# A nanobody against an HTH marR-type domain-containing protein

The target, an HTH marR-type domain-containing protein: MTRSTLEAAVAANHELFMQTGDRIEAVLTEHGLTPATAQALWAIDPDQAPPSMKTLAGRLYCNAPNLSFVMNQLTDRGLVERSADPADRRSRVVALTDDGRRVRAAVIEATLALTPFARLGDEELRQLVDLLGKALEPAAEGA

The starting nanobody, numbered sequentially like the target: DVQLQASGGGSVQAGGSLRLSCVASQNNVNFFLVGWYRQVPGSQRERVALIILDEIYYAGSVEGRFTISRDNAKNSIYLQMNNLKPEDSAVYYCRAGEGQDYWGQGTQVTVSS

Predicted complex (target, then binder):
Amino acid sequence: MTRSTLEAAVAANHELFMQTGDRIEAVLTEHGLTPATAQALWAIDPDQAPPSMKTLAGRLYCNAPNLSFVMNQLTDRGLVERSADPADRRSRVVALTDDGRRVRAAVIEATLALTPFARLGDEELRQLVDLLGKALEPAAEGA
Amino acid sequence: DVQLQASGGGSVQAGGSLRLSCVASQNNVNFFLVGWYRQVPGSQRERVALIILDEIYYAGSVEGRFTISRDNAKNSIYLQMNNLKPEDSAVYYCRAGEGQDYWGQGTQVTVSS
């Protein structure tokens, strides 16, 4: 792979991200969301045990103050609730409210409908996910 | 913080079967990706099987013989290994990723001819 091919991949990935953000903007605005609060909402899986704040910070690649700010916005809108972890009273977990589940589903649905990836067929998407999975493998061995 | 505990390795004759398990310390997390990797001394760790959301991928050398699965309610990832061959001998590591990568400590699989 030449330097220009790698640069093209970086540029294409950035363009896909920017176009997706642009195309879902109206849905986010309808629900009073920003890109940051939408990403946080998406990161909370309603079919799983509520994650801790520490887990969410890792998922979102953000520091504790930024995460707290985002969670306060979601709480103020009635989309999430924070509570003590029943297994560890020193930590807090974050759960979706009923409205949080509904809004999260709407954001995901809009993203899947509007993403430029939706132009690709099933076989192409499978190949893409395999390549992205390879790119996401860590370079170093062992934990 | 998430810790992964791998188990189920052992010694088996060629043609045999083993089932590897990997249990996450944090309850009921739906990792973006989960996988099994293997390593023999002196080689790089190689992918054996990977789940990204609901898409499953296998290395060509194990396809048709190995099956990866997950049980989110039990916080567990499994690798069913059938028709084992001596070249499958390795330390097997589970992996889970959700913003950062977590790895199990490894479980030894030894297949004798």
């Amino acid at each position: 792979m030449t330097r220009s091919t790698l640069e093209a991949a970086v540029a294409a990935n950035h363009e896909l991200f920017m176009q997706t953000g642009d195309r879902i903007e109206a849905v986010l605005t309808e629900h009073g969301l920003t890109p940051a609060t939408a990403q946080a909402l998406w990161a909370i899986d309603p079919d799983q045990a509520p994650p801790s704040m520490k887990t969410l910070a890792g998922r979102l690649y953000c520091n504790a103050p930024n995460l707290s700010f985002v969670m306060n916005q979601l709480t103020d809108r009635g989309l999430v609730e924070r509570s003590a972890d029943p297994a560890d009273r020193r930590s807090r977990v974050v759960a979706l409210t009923d409205d949080g589940r509904r809004v999260r589903a709407a954001v995901i649905e809009a993203t899947l409908a509007l993403t430029p990836f939706a132009r690709l067929g099933d076989e192409e998407l499978r190949q893409l996910v395999d390549l992205l999975g390879k790119a996401l493998e860590p370079a170093a061995e062992g934990a | 913080d998430v810790q992964l505990q791998a188990s189920g390795g052992g010694s088996v004759q060629a043609g045999g079967s083993l089932r590897l398990s990997c249990v996450a310390s944090q309850n009921n997390v739906n990792f973006f990706l989960v996988g099994w990797y293997r390593q023999v001394p002196g080689s790089q760790r190689e992918r054996v099987a990977l789940i990204i959301l609901d898409e499953i991928y296998y290395a060509g050398s194990v396809e048709g013989r190995f099956t990866i699965s997950r049980d989110n309610a039990k916080n567990s990832i499994y690798l069913q290994m059938n028709n084992l061959k001596p070249e499958d001998s390795a330390v097997y590591y589970c992996r889970a990723g959700e913003g950062q990568d977590y790895w199990g400590q490894g479980t030894q699989v030894t297949v004798s001819s």

All structures and binding outcomes below are computed predictions, not measurements.

## Step 1: R95Y

In the binder's CDR3, R95 hydrogen-bonded to the backbone of target L136. According to the prediction, R95Y made the binder better at holding the target, and the variant became the incumbent. The tyrosine lay against target P138, while binder L33 reached L136 and Y37 added a hydrogen bond to E137 and a contact with P138. Binder N30 lost its bond to D45. Aromatic rings pair well with proline, which may have helped.

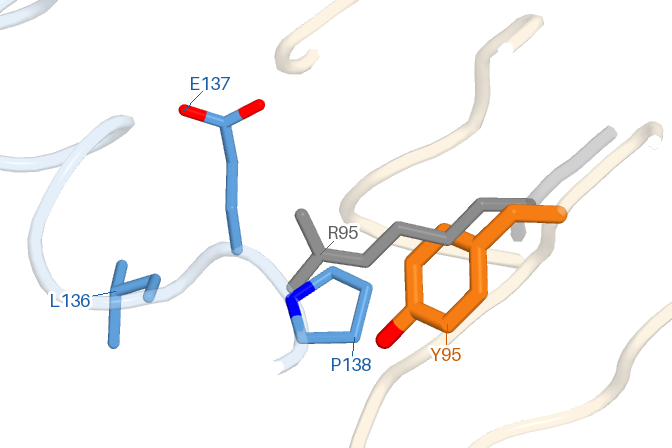
R95Y near target L136, E137 and P138, with the old side chain gray, the new one orange and target residues blue. Throughout, dashed lines are the polar contacts of just the one model drawn; the text goes by what most predictions agree on, which may be fewer bonds.

## Step 2: Y57V

Binder Y57, in CDR2, covered R126, V129 and D130 on a target helix and hydrogen-bonded to the R126 backbone. For the Y57V variant, binding was expected to be weaker than the incumbent's. Valine touched only D130, and neighboring binder I56 lost its backbone bond to R126. The short side chain apparently could not span the patch that the ring had covered.

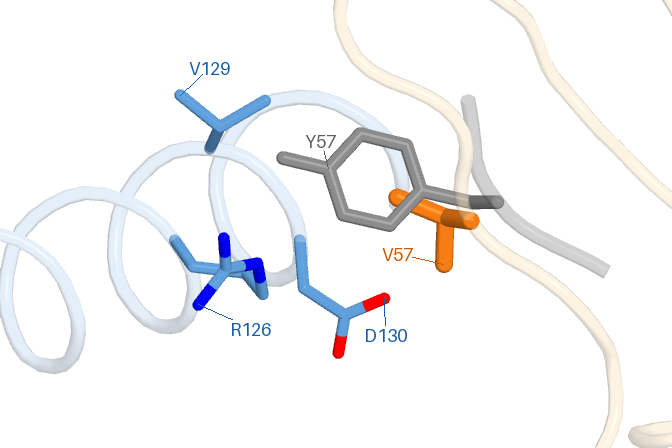
Y57V beside target R126, V129 and D130.

## Step 3: N30Y

In the incumbent, N30 of CDR1 rested against target R59 and bonded to it through the backbone. What N30Y did to predicted binding was leave it about as it was, so the asparagine stayed. Tyrosine kept the backbone bond, which needs no particular side chain, and leaned on target Q48 instead. Trading one contact for another seemed to bring little benefit.

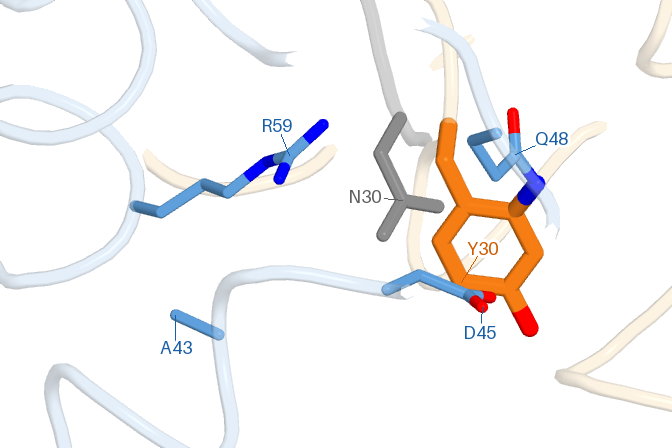
N30Y with target A43, D45, Q48 and R59.

## Step 4: Y57E

This mutation put an acid in place of the CDR2 ring that lay over target R126, V129 and D130. Y57E probably impaired binding, by the model's account, and was dropped. The glutamate sat against D130, bringing like charges together. Binder E55 and I56 both lost their bonds to R126, and new contacts in CDR1 did not compensate. Repulsion plausibly contributed, along with the loss of coverage also seen with valine.

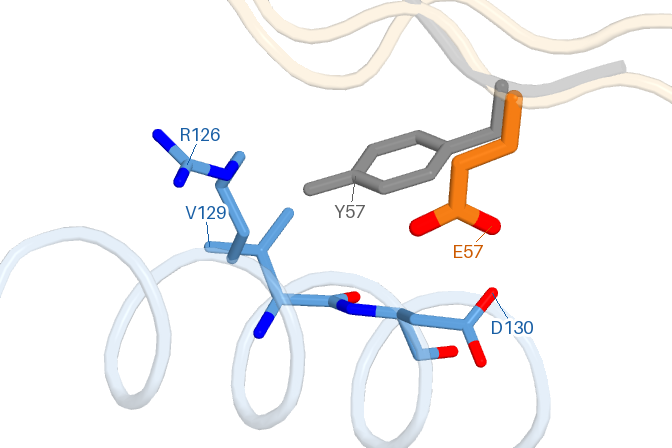
Y57E beside target R126, V129 and D130.

## Step 5: E98Y

Binder E98, in CDR3, lay against R59 on a target helix and formed a salt bridge with it. The prediction was that E98Y made the binder better at holding the target, and it was carried forward. Tyrosine kept contact with R59 without the salt bridge, and binder N30 regained its hydrogen bond to D45. An aromatic face can lie along an arginine and attract its charge, while costing less than a carboxylate to strip of water. That may explain the advantage.

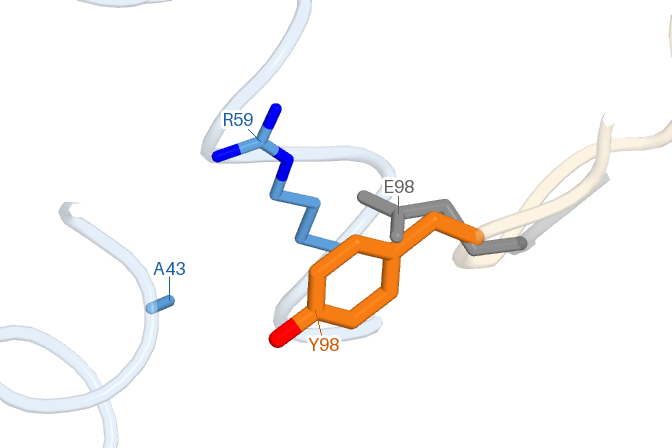
E98Y near target A43 and R59.

## Step 6: I52E

I52, in the binder's CDR2, made a hydrophobic contact with target V129. For the I52E variant, expected binding was far weaker than the incumbent's, and it was discarded. The model could not place this binder with confidence, so no new contacts could be read. A charge facing a valine, with acidic D130 next door, was a likely mismatch.

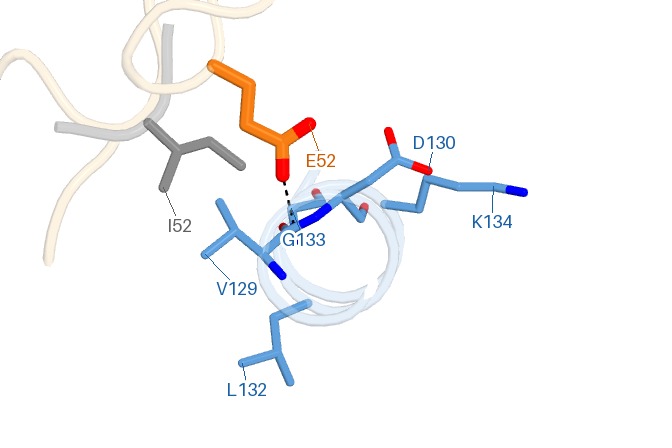
I52E with target V129, D130, L132, G133 and K134.

## Step 7: Y57F/Y95R

Binder Y57 covered target R126, V129 and D130, with hydrogen bonds to the backbone of that helix, while Y95 in CDR3 lay against P138. What Y57F/Y95R did to computed binding was strengthen it, and both mutations entered the incumbent.

Phenylalanine covered the same patch without the hydrogen bonds. The restored arginine bonded to the L136 backbone and still touched P138. Binder L50 met target G133 and G99 bonded to Y61, while F32 and L33 eased away from L136. Neither mutation could be credited alone, but the tyrosine hydroxyl at 57 appeared dispensable, and the earlier gain from Y95 did not make that residue essential.

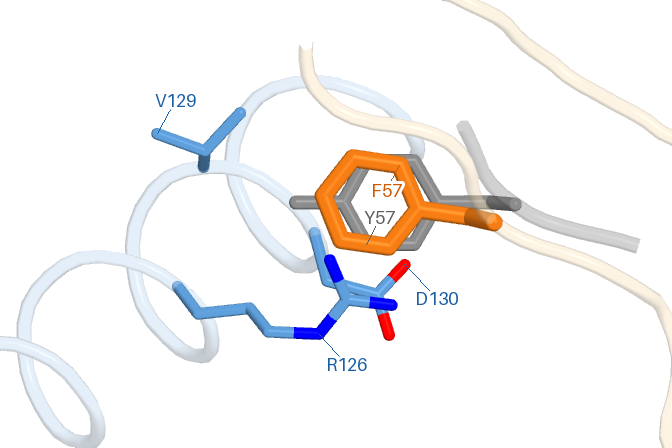
Y57F beside target R126, V129 and D130.

## Step 8: V29I/F32D

Both positions lay in CDR1, where V29 grazed target R59 and F32 grazed L136. V29I/F32D probably impaired binding severely in the model, and neither mutation was kept. I29 only brushed Q48 and R59, whereas D32 came close to the like charge of target D45. Binder N30 lost contact with Q48, Y98 shifted from R59 to L136, and G99 lost its bond to Y61. Repulsion was a plausible cause, although the two mutations were not tested separately.

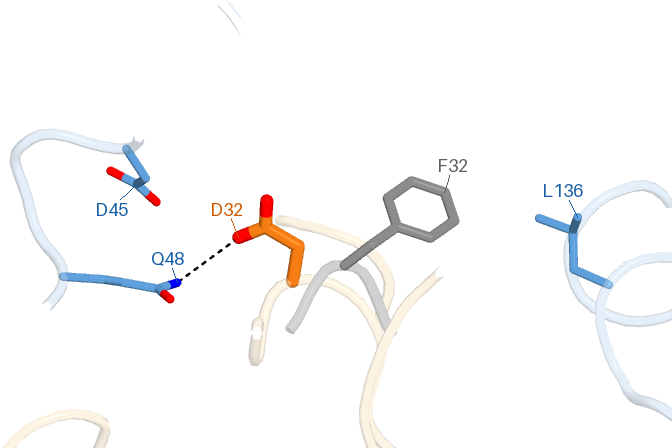
F32D with target D45, Q48 and L136.

## Step 9: F32L

Here only F32, the CDR1 ring in glancing contact with target L136, was replaced. According to the prediction, F32L left the binder no better or worse at holding the target, and phenylalanine remained. Leucine found no lasting partner. The ring's light contact seemed to contribute little, suggesting that its loss alone did not account for the previous result.

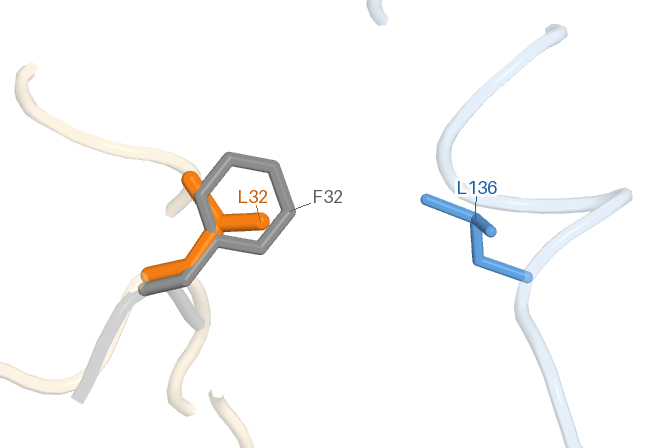
F32L near target L136.

## Step 10: Q100V

Q100, in the binder's CDR3, had no persistent contact with the target. For the Q100V variant, predicted binding was on par with the incumbent's, and the mutation was not retained. Valine just brushed target G58, presumably burying too little surface to matter.

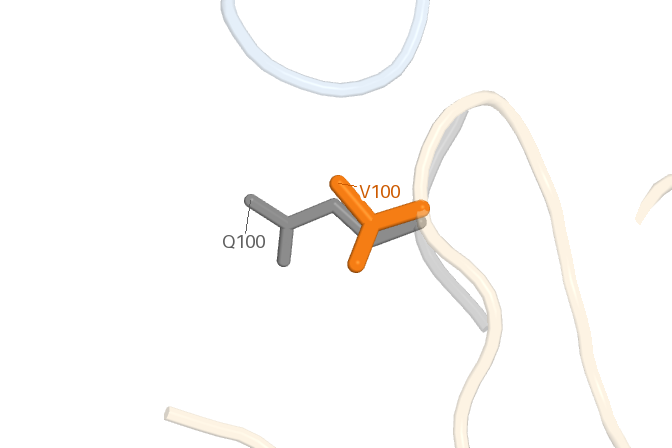
Q100V, with no target residue close enough to be drawn.

## Step 11: V29N

Binder V29 made only fleeting contact with target R59 from CDR1. The modelled effect of V29N was to leave binding much as it was, so valine stayed. Asparagine formed no consistent contact. With a polar side chain serving about as well as a hydrophobic one, the position appeared peripheral.

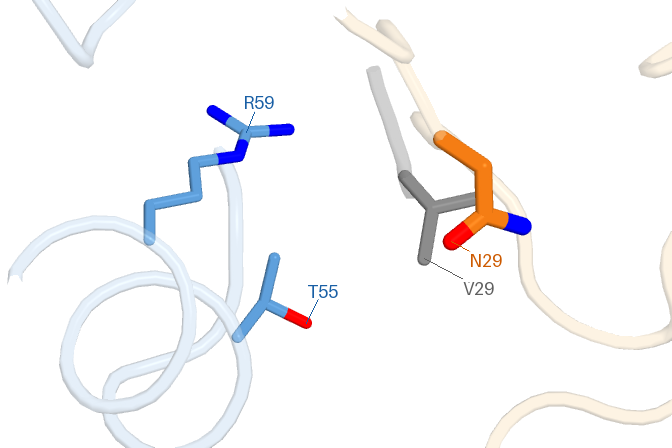
V29N near target T55 and R59.

## Step 12: Y98W

The CDR3 ring of Y98 lay against target R59. Y98W probably made no difference to binding, as computed, and tyrosine was kept. Tryptophan preserved the R59 contact and extended to target A43. Either aromatic face seemed to satisfy the arginine, and the extra reach brought no evident reward.

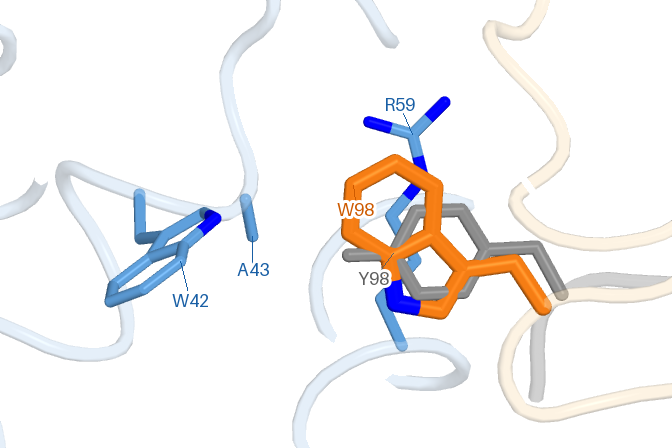
Y98W with target W42, A43 and R59.

## Step 13: N28V

N28, in CDR1, lightly touched the target's A49, P50 and P51 loop as well as V93. The prediction was that N28V made the binder worse at holding the target, and it was set aside. Valine kept no regular contact. Such faint interactions did not readily explain the decline, though a residue branched near the backbone might have altered the shape of CDR1.

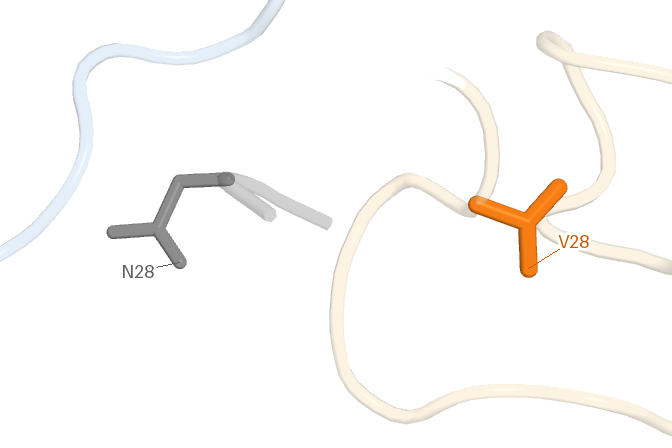
N28V, with the old binder laid onto the new pose and no target residue close enough to be drawn.

## Step 14: F57H

Binder F57 spread its CDR2 ring across target R126, V129 and D130. For the F57H variant, binding was expected to be much weaker than the incumbent's, so phenylalanine stayed. Histidine touched the same residues and even added a hydrogen bond to D130, so the contacts alone did not explain the drop. Taken with valine and glutamate, the result suggested that this patch preferred a broad, largely nonpolar ring, which the smaller, polar imidazole could not supply.

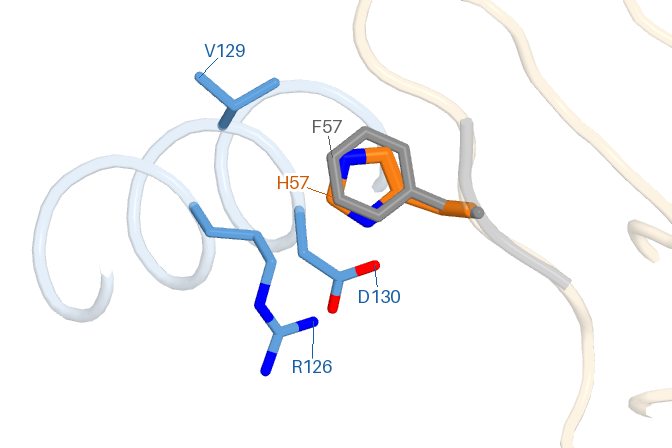
F57H beside target R126, V129 and D130.

## Step 15: Y98R

This mutation placed a basic side chain where Y98 of CDR3 met target R59. What Y98R did to predicted binding was weaken it sharply, and it was rejected. The new arginine lay against R59, and binder N30 moved from Q48 to R59. Adjacent positive charges probably replaced a favorable pairing of ring and cation.

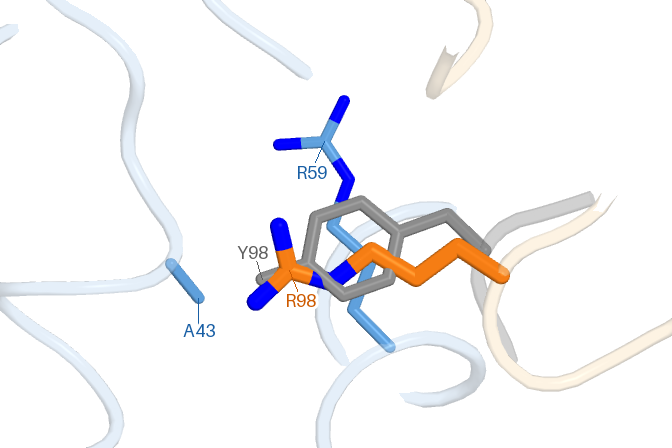
Y98R near target A43 and R59.

## Step 16: Y98E

Y98E returned the starting glutamate to the CDR3 position facing target R59. It probably impaired binding greatly, according to the model, and tyrosine again remained. The salt bridge re-formed, but the close packing against R59 was gone. Binder Q26 gained a bond to target T55 and F32 settled against L136, without making up the difference. As in step 5, an aromatic surface seemed to suit this arginine better than a complementary charge.

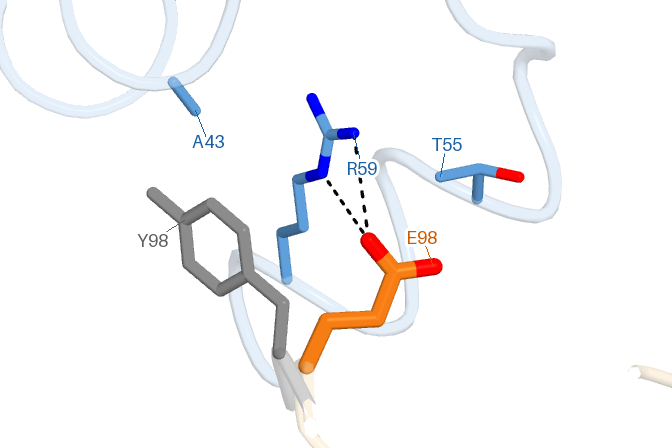
Y98E with target A43, T55 and R59.

## Step 17: E55R

Binder E55, in CDR2, formed a salt bridge with target R126. According to the prediction, E55R made the binder far worse at holding the target, and it was dropped. No reliable bound arrangement emerged. The charge reversal presumably turned attraction into repulsion, right beside the contacts made by binder I56 and F57.

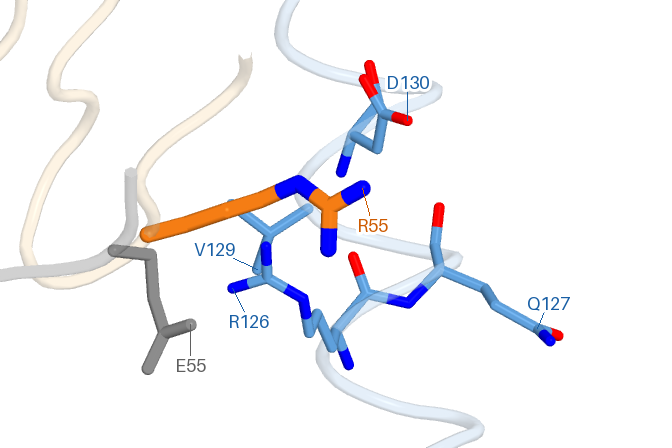
E55R laid onto the earlier design's pose, with target R126, Q127, V129 and D130.

## Step 18: G97K

G97, in the binder's CDR3, made no sustained contact with the target. For the G97K variant, expected binding was stronger than the incumbent's, and the mutation was adopted. Lysine only skimmed target Y61 and L136, while binder F32 settled against L136 and L50 left G133. These small shifts did not clearly explain the gain. Replacing a flexible glycine may have steadied CDR3.

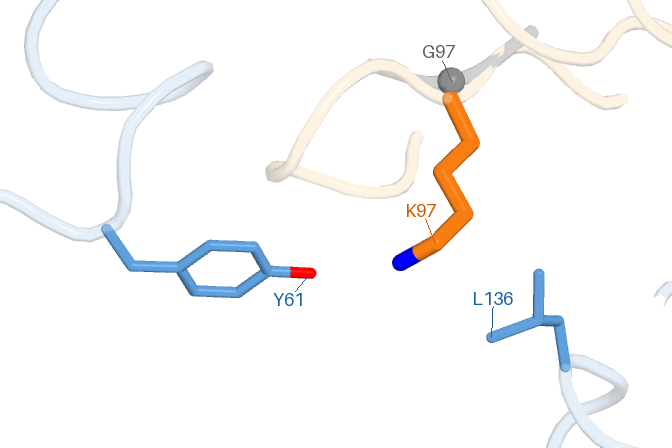
G97K near target Y61 and L136.

## The final design

The best design overall carried Y57F/G97K/E98Y, with position 95 back at its original arginine. It was predicted to bind far better than the starting nanobody, with a confidently modelled interface.

Its sequence: DVQLQASGGGSVQAGGSLRLSCVASQNNVNFFLVGWYRQVPGSQRERVALIILDEIFYAGSVEGRFTISRDNAKNSIYLQMNNLKPEDSAVYYCRAKYGQDYWGQGTQVTVSS

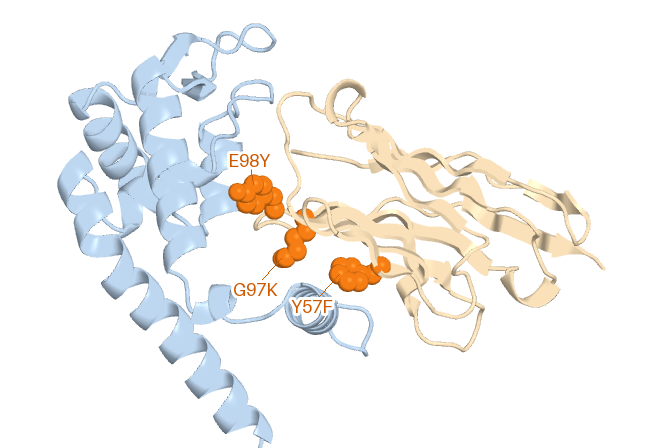
The whole final complex, with the target pale blue, the binder pale orange and side chains that differ from the start as orange spheres.

## What this target wants from a binder

The predictions favored a closely matched CDR2 along the target helix bearing R126, V129 and D130. This meant hydrophobic I52 against V129, acidic E55 opposite R126, the I56 backbone bonded to R126, and a broad ring at 57, with phenylalanine in the best design. Glutamate at 52, arginine at 55, and valine, glutamate or histidine at 57 were all disfavored.

In CDR3, they favored an uncharged aromatic residue at 98 against target R59. Tyrosine and tryptophan served about equally, and a charge of either sign fared much worse. Lysine was preferred to glycine at 97, while the choice between arginine and tyrosine at 95 was not settled independently of position 57. The binder's framework also contributed, although it was never varied: R47 formed salt bridges with target D130 and E137, Y37 lay against E137, and W103 against P138.

Binder positions 29, 30, 32 and 100 tolerated the single substitutions tried, without predicted gain. Asparagine was favored over valine at 28, and an acid at 32, near target D45, remained suspect. Throughout, the predictions tended to disfavor like charges at close range, and an added hydrogen bond or salt bridge did not make up for the loss of a well-placed nonpolar ring.